A helical minibinder against an HxlR-type helix-turn-helix protein

A surface that mixes charged and nonpolar groups poses a problem of balance: covering a greasy side chain is favorable, but stripping water from the charge beside it has a cost. The target here, an HTH hxlR-type domain-containing protein from Actinomycetota, presents such a site, with arginines and acidic residues lying among aromatic rings and valines across helices, strands and loops. The binder, 65 residues long, meets it with two helices.

Target sequence: MPASQTPRARVAASTPCTEVCPQFHEAIELIGKRWTGAIVCALTERPMRFGELGKAVPGLSDRLLSQRLRELEEEGLVEREVEAGTPVRVTYSLTPTGADLGPAIRELKAWAKRWKQTG

Starting binder: SEIIKELKEIVLAYFSANFNIIDKEIKEAEEKGDEERAKILYSKESALMNWFEETMSALYELEEQ

Folding the sequences together gives this model.
């Protein structure tokens, strides 16, 4: 068992992952929620409307999509915009912080593909 | 057409008003930890989003005819 269960108050940037850190735990719990990684992955390609996201992530119910998008907005990874235009649109996009998650997601995808590769 | 332009304005106003109400109610439900109400509200929000997208697309397509 780890010798300490106390969360660290602050972890400096560039700290090696040689310590249990509550920020990493929180990040893993966030992106580990069902469909969250798929939604972030879809948005790394381009901003999307709600209906487009539903199509990009098959099997994701509209209710759960709405819930996940709000969770991602609350965490500062996704933003919602009402764009004036033809037609008027509501689109979702990654924030700069959310876009910074993109490389980590790509590495996780690459690792997962190797892990589950059967041939 | 002037009628289609007026309909788009009405649809946008209806969307905006209802979106703001639902948004406020979702935030309140989440702050209270009321998961059952939040799920109902997420369903209402998704329905509003789909309705808005379908309705606006239809209105713009009619305008192009």
């Amino acid at each position: 068992m780890p010798a300490s269960q106390t969360p660290r108050a602050r972890v400096a940037a560039s700290t090696p992952c040689t310590e249990v850190c509550p920020q990493f735990h929180e990040a893993i719990e966030l992106i580990g929620k069902r469909w969250t990684g798929a939604i972030v992955c879809a948005l790394t390609e381009r901003p999307m409307r709600f209906g487009e996201l539903g199509k990009a992530v098959p099997g994701l119910s509209d209710r759960l999509l709405s819930q996940r998008l709000r969770e991602l907005e609350e965490e500062g990874l996704v933003e919602r915009e009402v764009e004036a235009g033809t037609p008027v649109r509501v689109t979702y996009s990654l924030t700069p912080t959310g876009a910074d998650l993109g490389p980590a997601i790509r590495e996780l995808k690459a690792w997962a593909k190797r892990w589950k590769q059967t041939g | 057409s002037e009628i289609i332009k007026e309909l788009k304005e009405i649809v946008l106003a209806y969307f905006s008003a209802n979106f703001n109400i639902i948004d406020k109610e979702i935030k309140e439900a989440e702050e209270k930890g009321d998961e059952e109400r939040a799920k109902i509200l997420y369903s209402k929000e998704s329905a509003l989003m789909n309705w808005f997208e379908e309705t606006m697309s239809a209105l713009y397509e009619l305008e192009e005819q």

All structures and outcomes here are computed predictions, with no experiment behind them. Each design alters the best binder so far, called the incumbent, and its changes are carried forward only if it ranks higher.

The first design is Glu30Leu + Phe52Tyr. Glu30, on helix 1, has no lasting contact with the target, while Phe52, on helix 2, rests on the target's Val90. In a word, the prediction is neutral. Leu30 finds no partner either, and Tyr52 trades the packing for a hydrogen bond to the backbone of target Val88, perhaps an even exchange. The starting binder remains the incumbent.

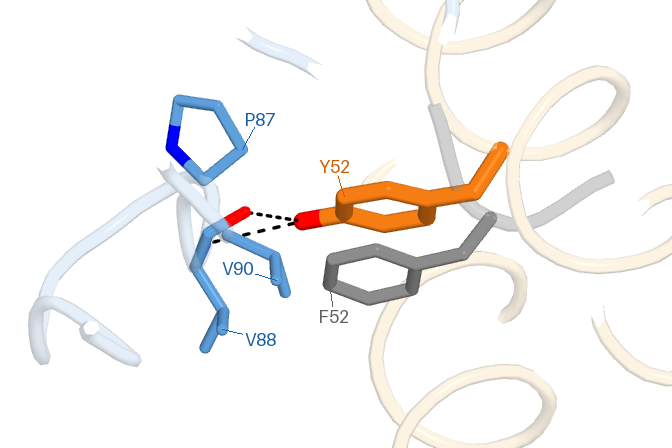
Phe52Tyr, with the old side chain in gray, the new one in orange, and target Pro87, Val88 and Val90 in blue. In every panel, a dashed line is a polar contact in that particular model; some don't hold up in repeat predictions, and the text doesn't count them.

Ser43Thr adds a methyl group to a helix 2 residue that only grazes target Arg63. Predicted binding comes out about equal to the incumbent's. Threonine brushes the arginine just as lightly, which suggests that the position is too peripheral for so modest a change to register.

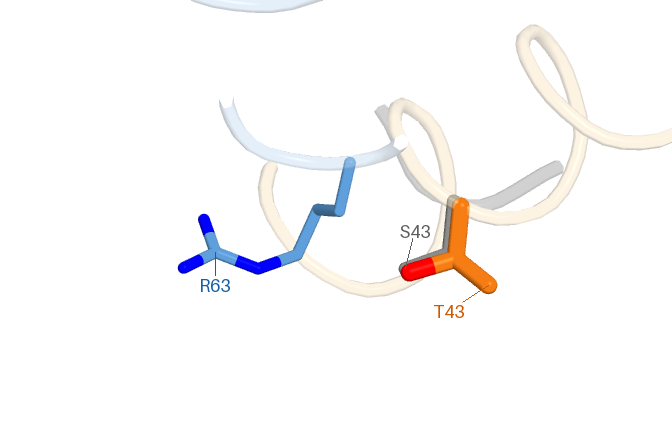
Ser43Thr beside target Arg63.

Phe52Ser puts a small polar group in place of the ring lying against target Val90. With serine in place, modelled binding is weaker than the incumbent's. No reliable bound arrangement emerges. Since tyrosine is tolerated here, the likely cause is the loss of a large side chain to cover the target's nonpolar surface.

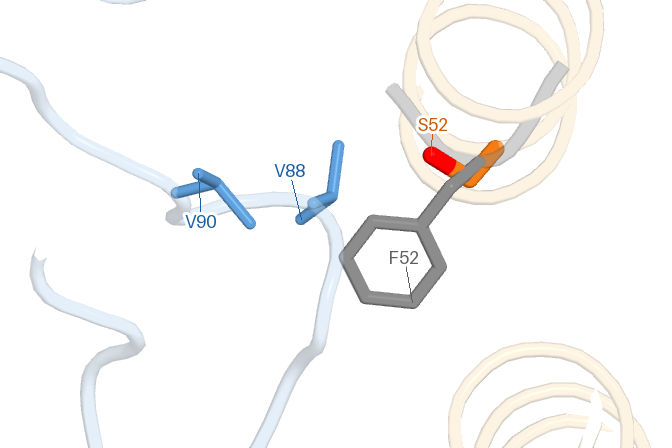
Phe52Ser with target Val88 and Val90.

Glu53Thr shortens a helix 2 residue that leans on target Arg49 and hydrogen-bonds to the backbone of target Phe50 and Gly51. For the complex, this is predicted to be a strongly affinity-reducing change. The binder can no longer be placed with confidence. Backbone amides at the start of a helix are good partners for a carboxylate, and threonine probably lacks both the reach and the charge to serve them.

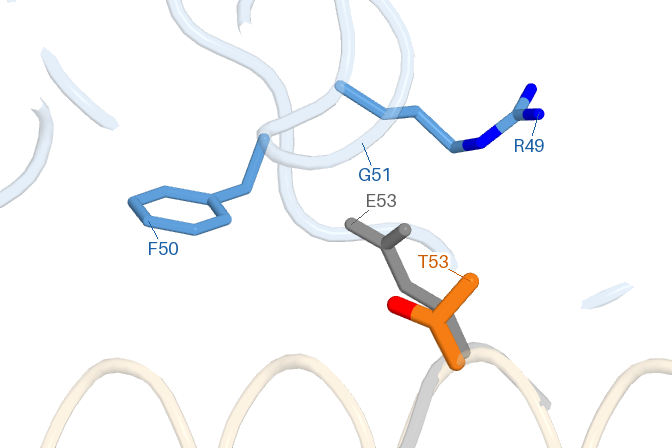
Glu53Thr, laid onto the earlier design's pose, with target Arg49, Phe50 and Gly51.

Ser57Asp introduces an acid one turn farther along helix 2, where serine makes no steady contact. The expected effect on affinity is beneficial. Asp57 forms a salt bridge with target Arg49, apparently adding an attraction without giving up an existing one. This design becomes the incumbent, and Asp57 is carried forward.

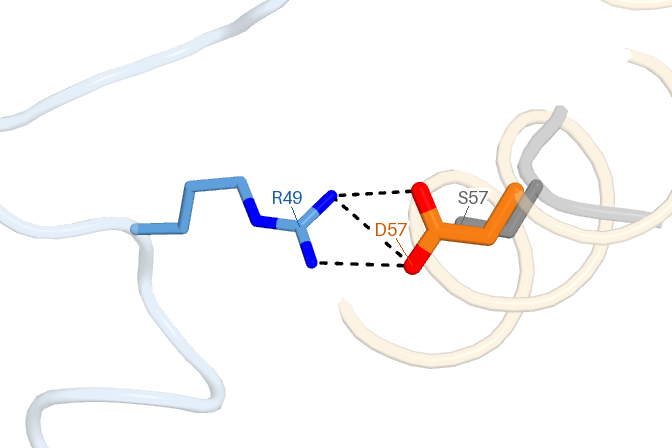
Ser57Asp with target Arg49.

Glu53Gly removes the side chain that, in the new incumbent, lies against target Arg49 and Phe50 and bonds to the backbone of target Phe50 and Gly51. The prediction makes it a heavy loser for binding. The complex has no dependable geometry, so the binder's nearby Asp57 seems unable to stand in for the glutamate. Glycine may also loosen the helix.

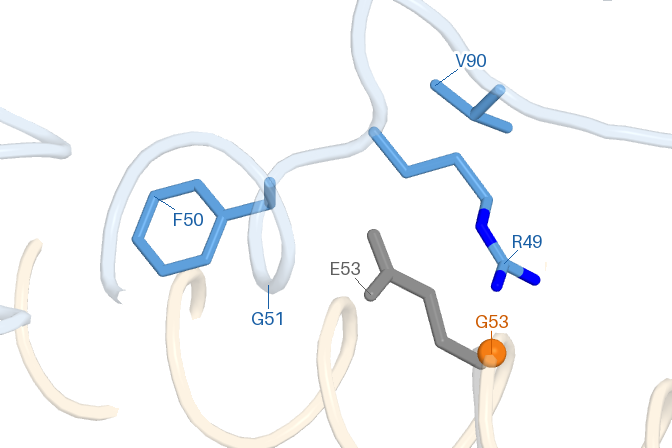
Glu53Gly with target Arg49, Phe50, Gly51 and Val90.

Glu53Trp exchanges the same glutamate, with its bonds to the target backbone, for a large aromatic group. Put briefly, predicted binding is far worse. Again the binder finds no convincing placement. With threonine, glycine and tryptophan all failing, the requirement appears to be a well-positioned carboxylate, which bulk cannot replace.

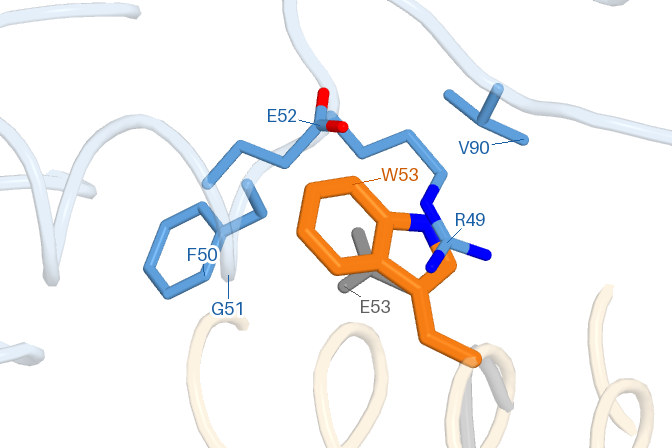
Glu53Trp, superimposed on the earlier design's pose, with target Arg49, Phe50, Gly51, Glu52 and Val90.

Tyr42Met + Phe52Tyr alters two rings on helix 2. Tyr42 spreads across target Arg63, Gln67 and Arg70, and Phe52 covers target Val90. Computed binding comes out much weaker than the incumbent's. Met42 touches only target Gln67, while Tyr52 packs against target Val88 and bonds to its backbone. The earlier tolerance of Tyr52 casts suspicion on methionine's smaller footprint, although neither change is tested alone.

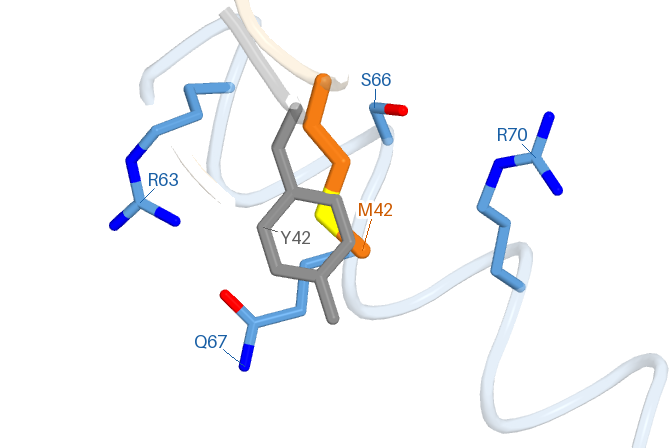
Tyr42Met with target Arg63, Ser66, Gln67 and Arg70.

Met49Tyr changes a helix 2 residue nestled among target Phe50, Val90 and Tyr92. With tyrosine in place, binding is predicted to be far weaker. The ring keeps those neighbors and adds hydrogen bonds to target Arg80 and Tyr92, but binder Phe52 loses its packing against target Val90, and binder Glu53 its packing against target Phe50. A rigid ring probably crowds a space that flexible methionine fits.

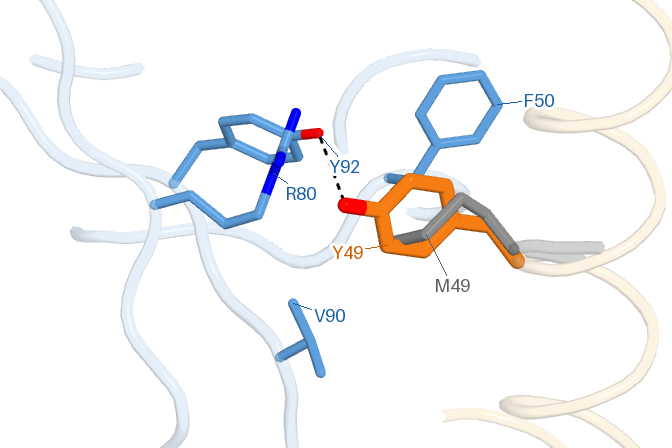
Met49Tyr among target Phe50, Arg80, Val90 and Tyr92.

Phe19Pro + Tyr42Val replaces a helix 1 ring that rests on target Arg80, along with the tyrosine spanning target Arg63, Gln67 and Arg70. In the modelled complex, the pair is sharply affinity-reducing. The pose is too uncertain to assign contacts. Proline may disrupt helix 1 and valine may be too short for its site, but their effects cannot be separated.

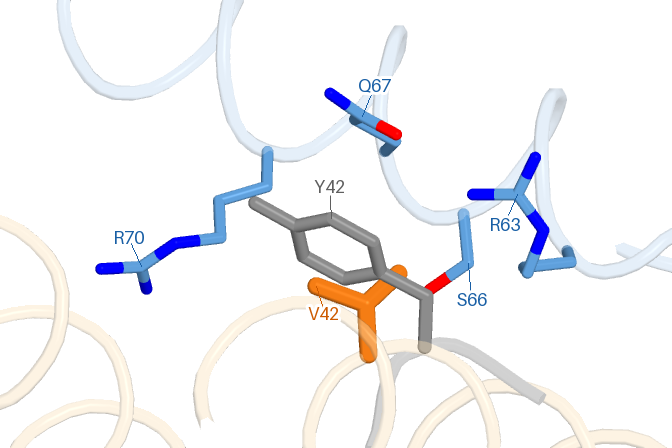
Tyr42Val with target Arg63, Ser66, Gln67 and Arg70.

Asp23Trp replaces a helix 1 acid that touches target Arg70 and forms a salt bridge with it. The expected effect on affinity is detrimental. Tryptophan still lies against the arginine, but packing alone apparently does not repay the lost charge pairing.

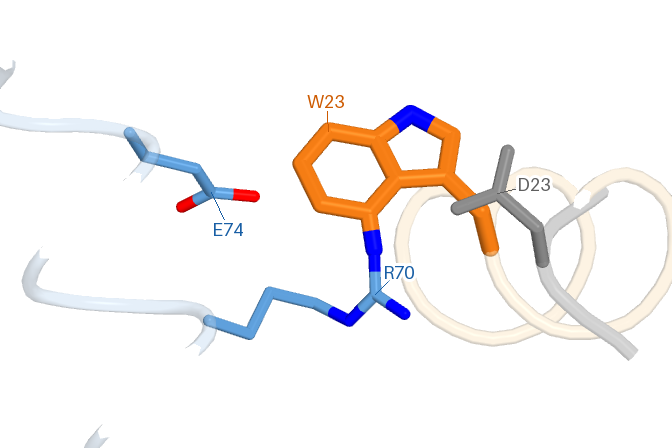
Asp23Trp with target Arg70 and Glu74.

Tyr42Glu sets an acid where the ring meets target Arg63, Gln67 and Arg70. It counts as a loser for predicted binding, by a wide margin. Glu42 contacts target Arg63 and Gln67 and even forms a salt bridge with the former. This patch may reward nonpolar cover of its side-chain stems more than a charge that is costly to dehydrate.

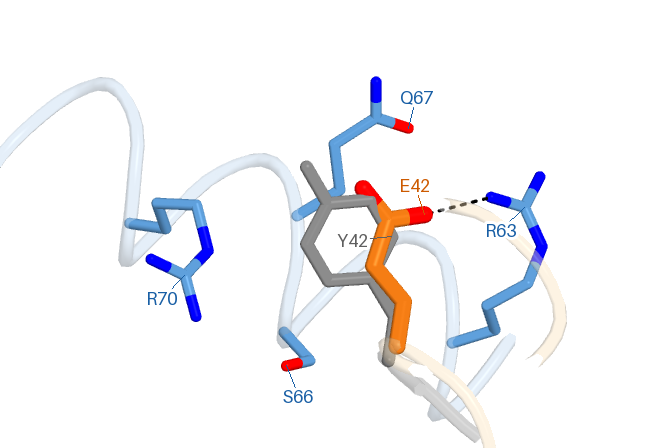
Tyr42Glu with target Arg63, Ser66, Gln67 and Arg70.

Tyr42Leu offers the same target residues a branched hydrocarbon instead of the ring. In a word, the computed result is neutral. Leu42 packs against target Arg63, Ser66 and Gln67, so neither aromaticity nor contact with target Arg70 seems essential at this position, provided that a nonpolar group covers enough of the helix. The incumbent keeps Tyr42.

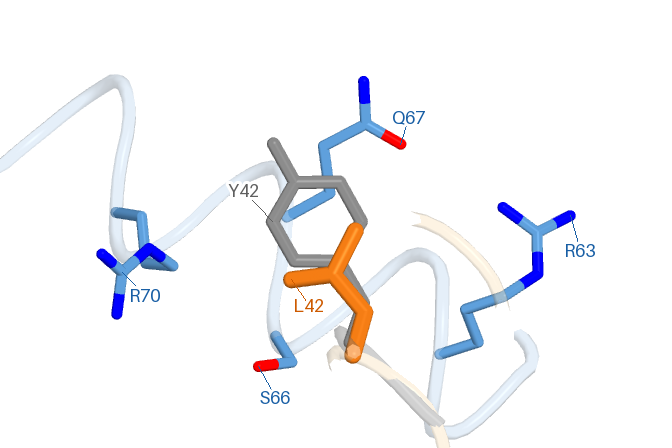
Tyr42Leu with target Arg63, Ser66, Gln67 and Arg70.

Ile26Asp + Met56Trp involves both helices: Ile26, on the first, rests on target Arg70, and Met56, on the second, touches Pro87 in a target loop. Modelled binding comes out far weaker than the incumbent's. Asp26 gives up the packing and sits near the like charge of target Glu74, while Trp56 lies against target Val88 and bonds to its backbone. Repulsion is a plausible cause, but the bulky tryptophan may share the blame.

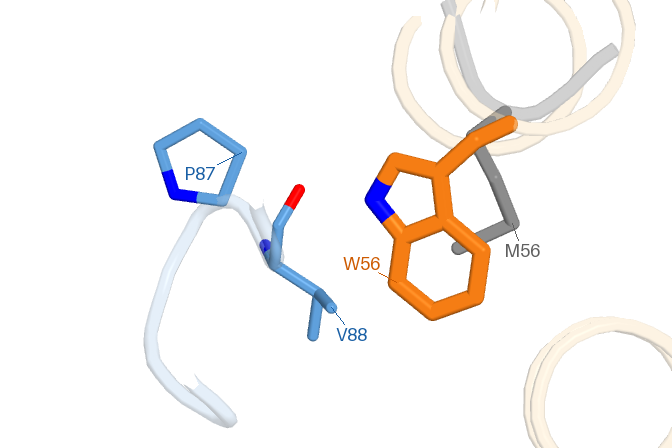
Met56Trp with target Pro87 and Val88.

Asn50Tyr enlarges a helix 2 residue that touches target Phe50 and hydrogen-bonds to target Asp62. With tyrosine in place, predicted binding is about the same as the incumbent's. Both interactions survive, which may explain the tolerance, but extra packing against target Gly51 and Asp62 brings no evident gain. Asn50 stays.

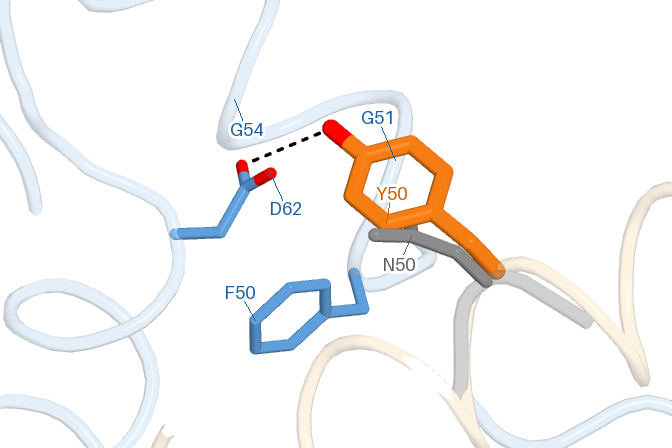
Asn50Tyr with target Phe50, Gly51, Gly54 and Asp62.

Glu45Leu + Ser46Gly changes neighbors on helix 2. Glu45 hydrogen-bonds to target Ser66 and makes a salt bridge with target Arg70, while Ser46 sits against target Phe50 and Asp62. For the complex, the pair is predicted to be affinity-enhancing. Leu45 packs against target Ser66, and Gly46 scarcely reaches the target. Elsewhere, binder Glu30 now pairs with target Arg70, although binder Lys27 also comes near that positive charge, and the backbone of binder Tyr42 bonds to target Ser66. The helices may settle into a better fit, but neither change can be credited alone. Both pass into the new incumbent.

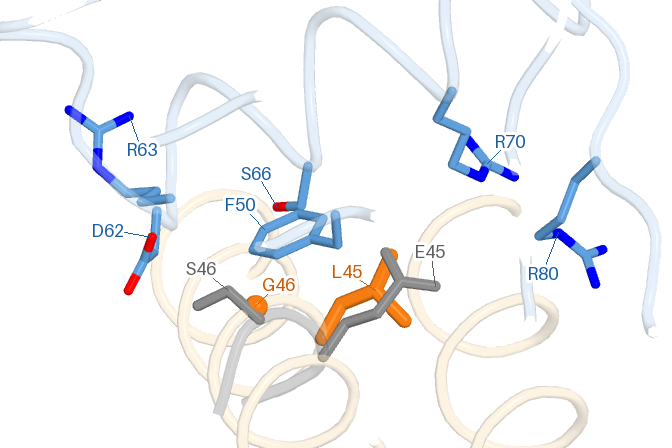
Glu45Leu + Ser46Gly with target Phe50, Asp62, Arg63, Ser66, Arg70 and Arg80.

Met56Ile alters a side chain that now only skims target Pro87 and Val88. The expected effect on affinity is beneficial. Ile56 packs against target Val88, and binder Lys8, Leu12 and Phe52 gain contacts with target Val88, Ala84 and Arg89, respectively. The compact side chain probably seats the loop more snugly, outweighing the contacts that binder Met49 and Tyr60 lose with target Val90 and Thr86. The change is kept.

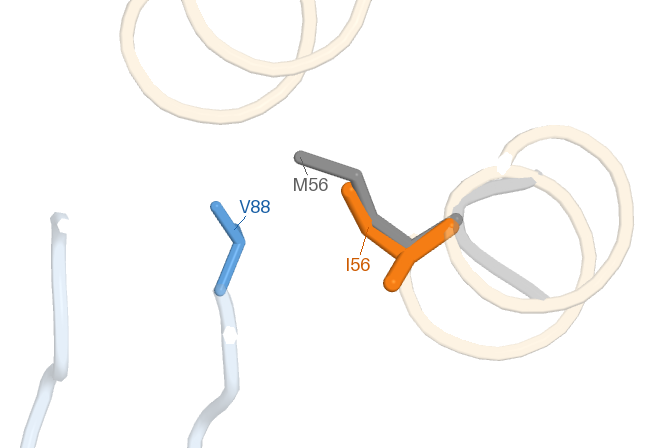
Met56Ile with target Val88.

The best design overall is therefore Glu45Leu + Ser46Gly + Met56Ile + Ser57Asp. Its predicted binding is far better than that of the starting binder, and its interface is modelled with confidence.

Final binder: SEIIKELKEIVLAYFSANFNIIDKEIKEAEEKGDEERAKILYSKLGALMNWFEETIDALYELEEQ

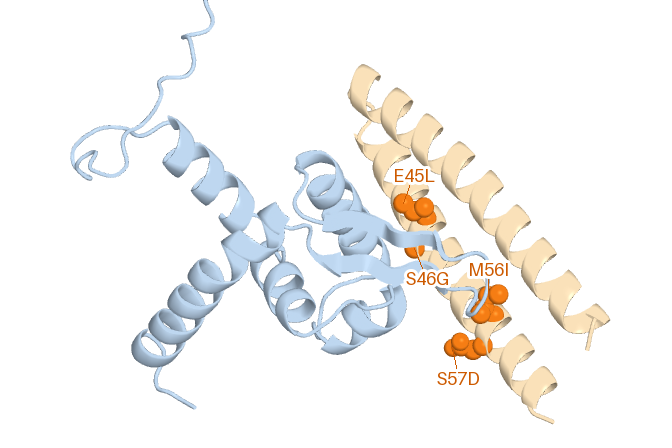
The whole final complex, with the target in pale blue, the binder in pale orange and the side chains that differ from the start as orange spheres.

The predictions favor a binder whose second helix carries most of the interface. Its firmest requirement is glutamate at position 53, reaching the backbone of target Phe50 and Gly51. Acids also suit position 57, opposite target Arg49, and position 23 on the first helix, opposite target Arg70. Around these anchors the preference is for well-fitted, largely nonpolar side chains: tyrosine or leucine at 42, methionine at 49, an aromatic ring at 52, isoleucine at 56, and leucine at 45 together with glycine at 46.

The predictions disfavor replacing the acid at 53 or 23, shrinking 52 to serine, or forcing tyrosine into 49. Despite the target's many arginines, glutamate does not suit binder position 42. Aspartate at 26 and proline at 19 are also suspect, though each appears only alongside another change. On this surface, a new hydrogen bond or salt bridge seems most useful when it leaves the surrounding packing intact.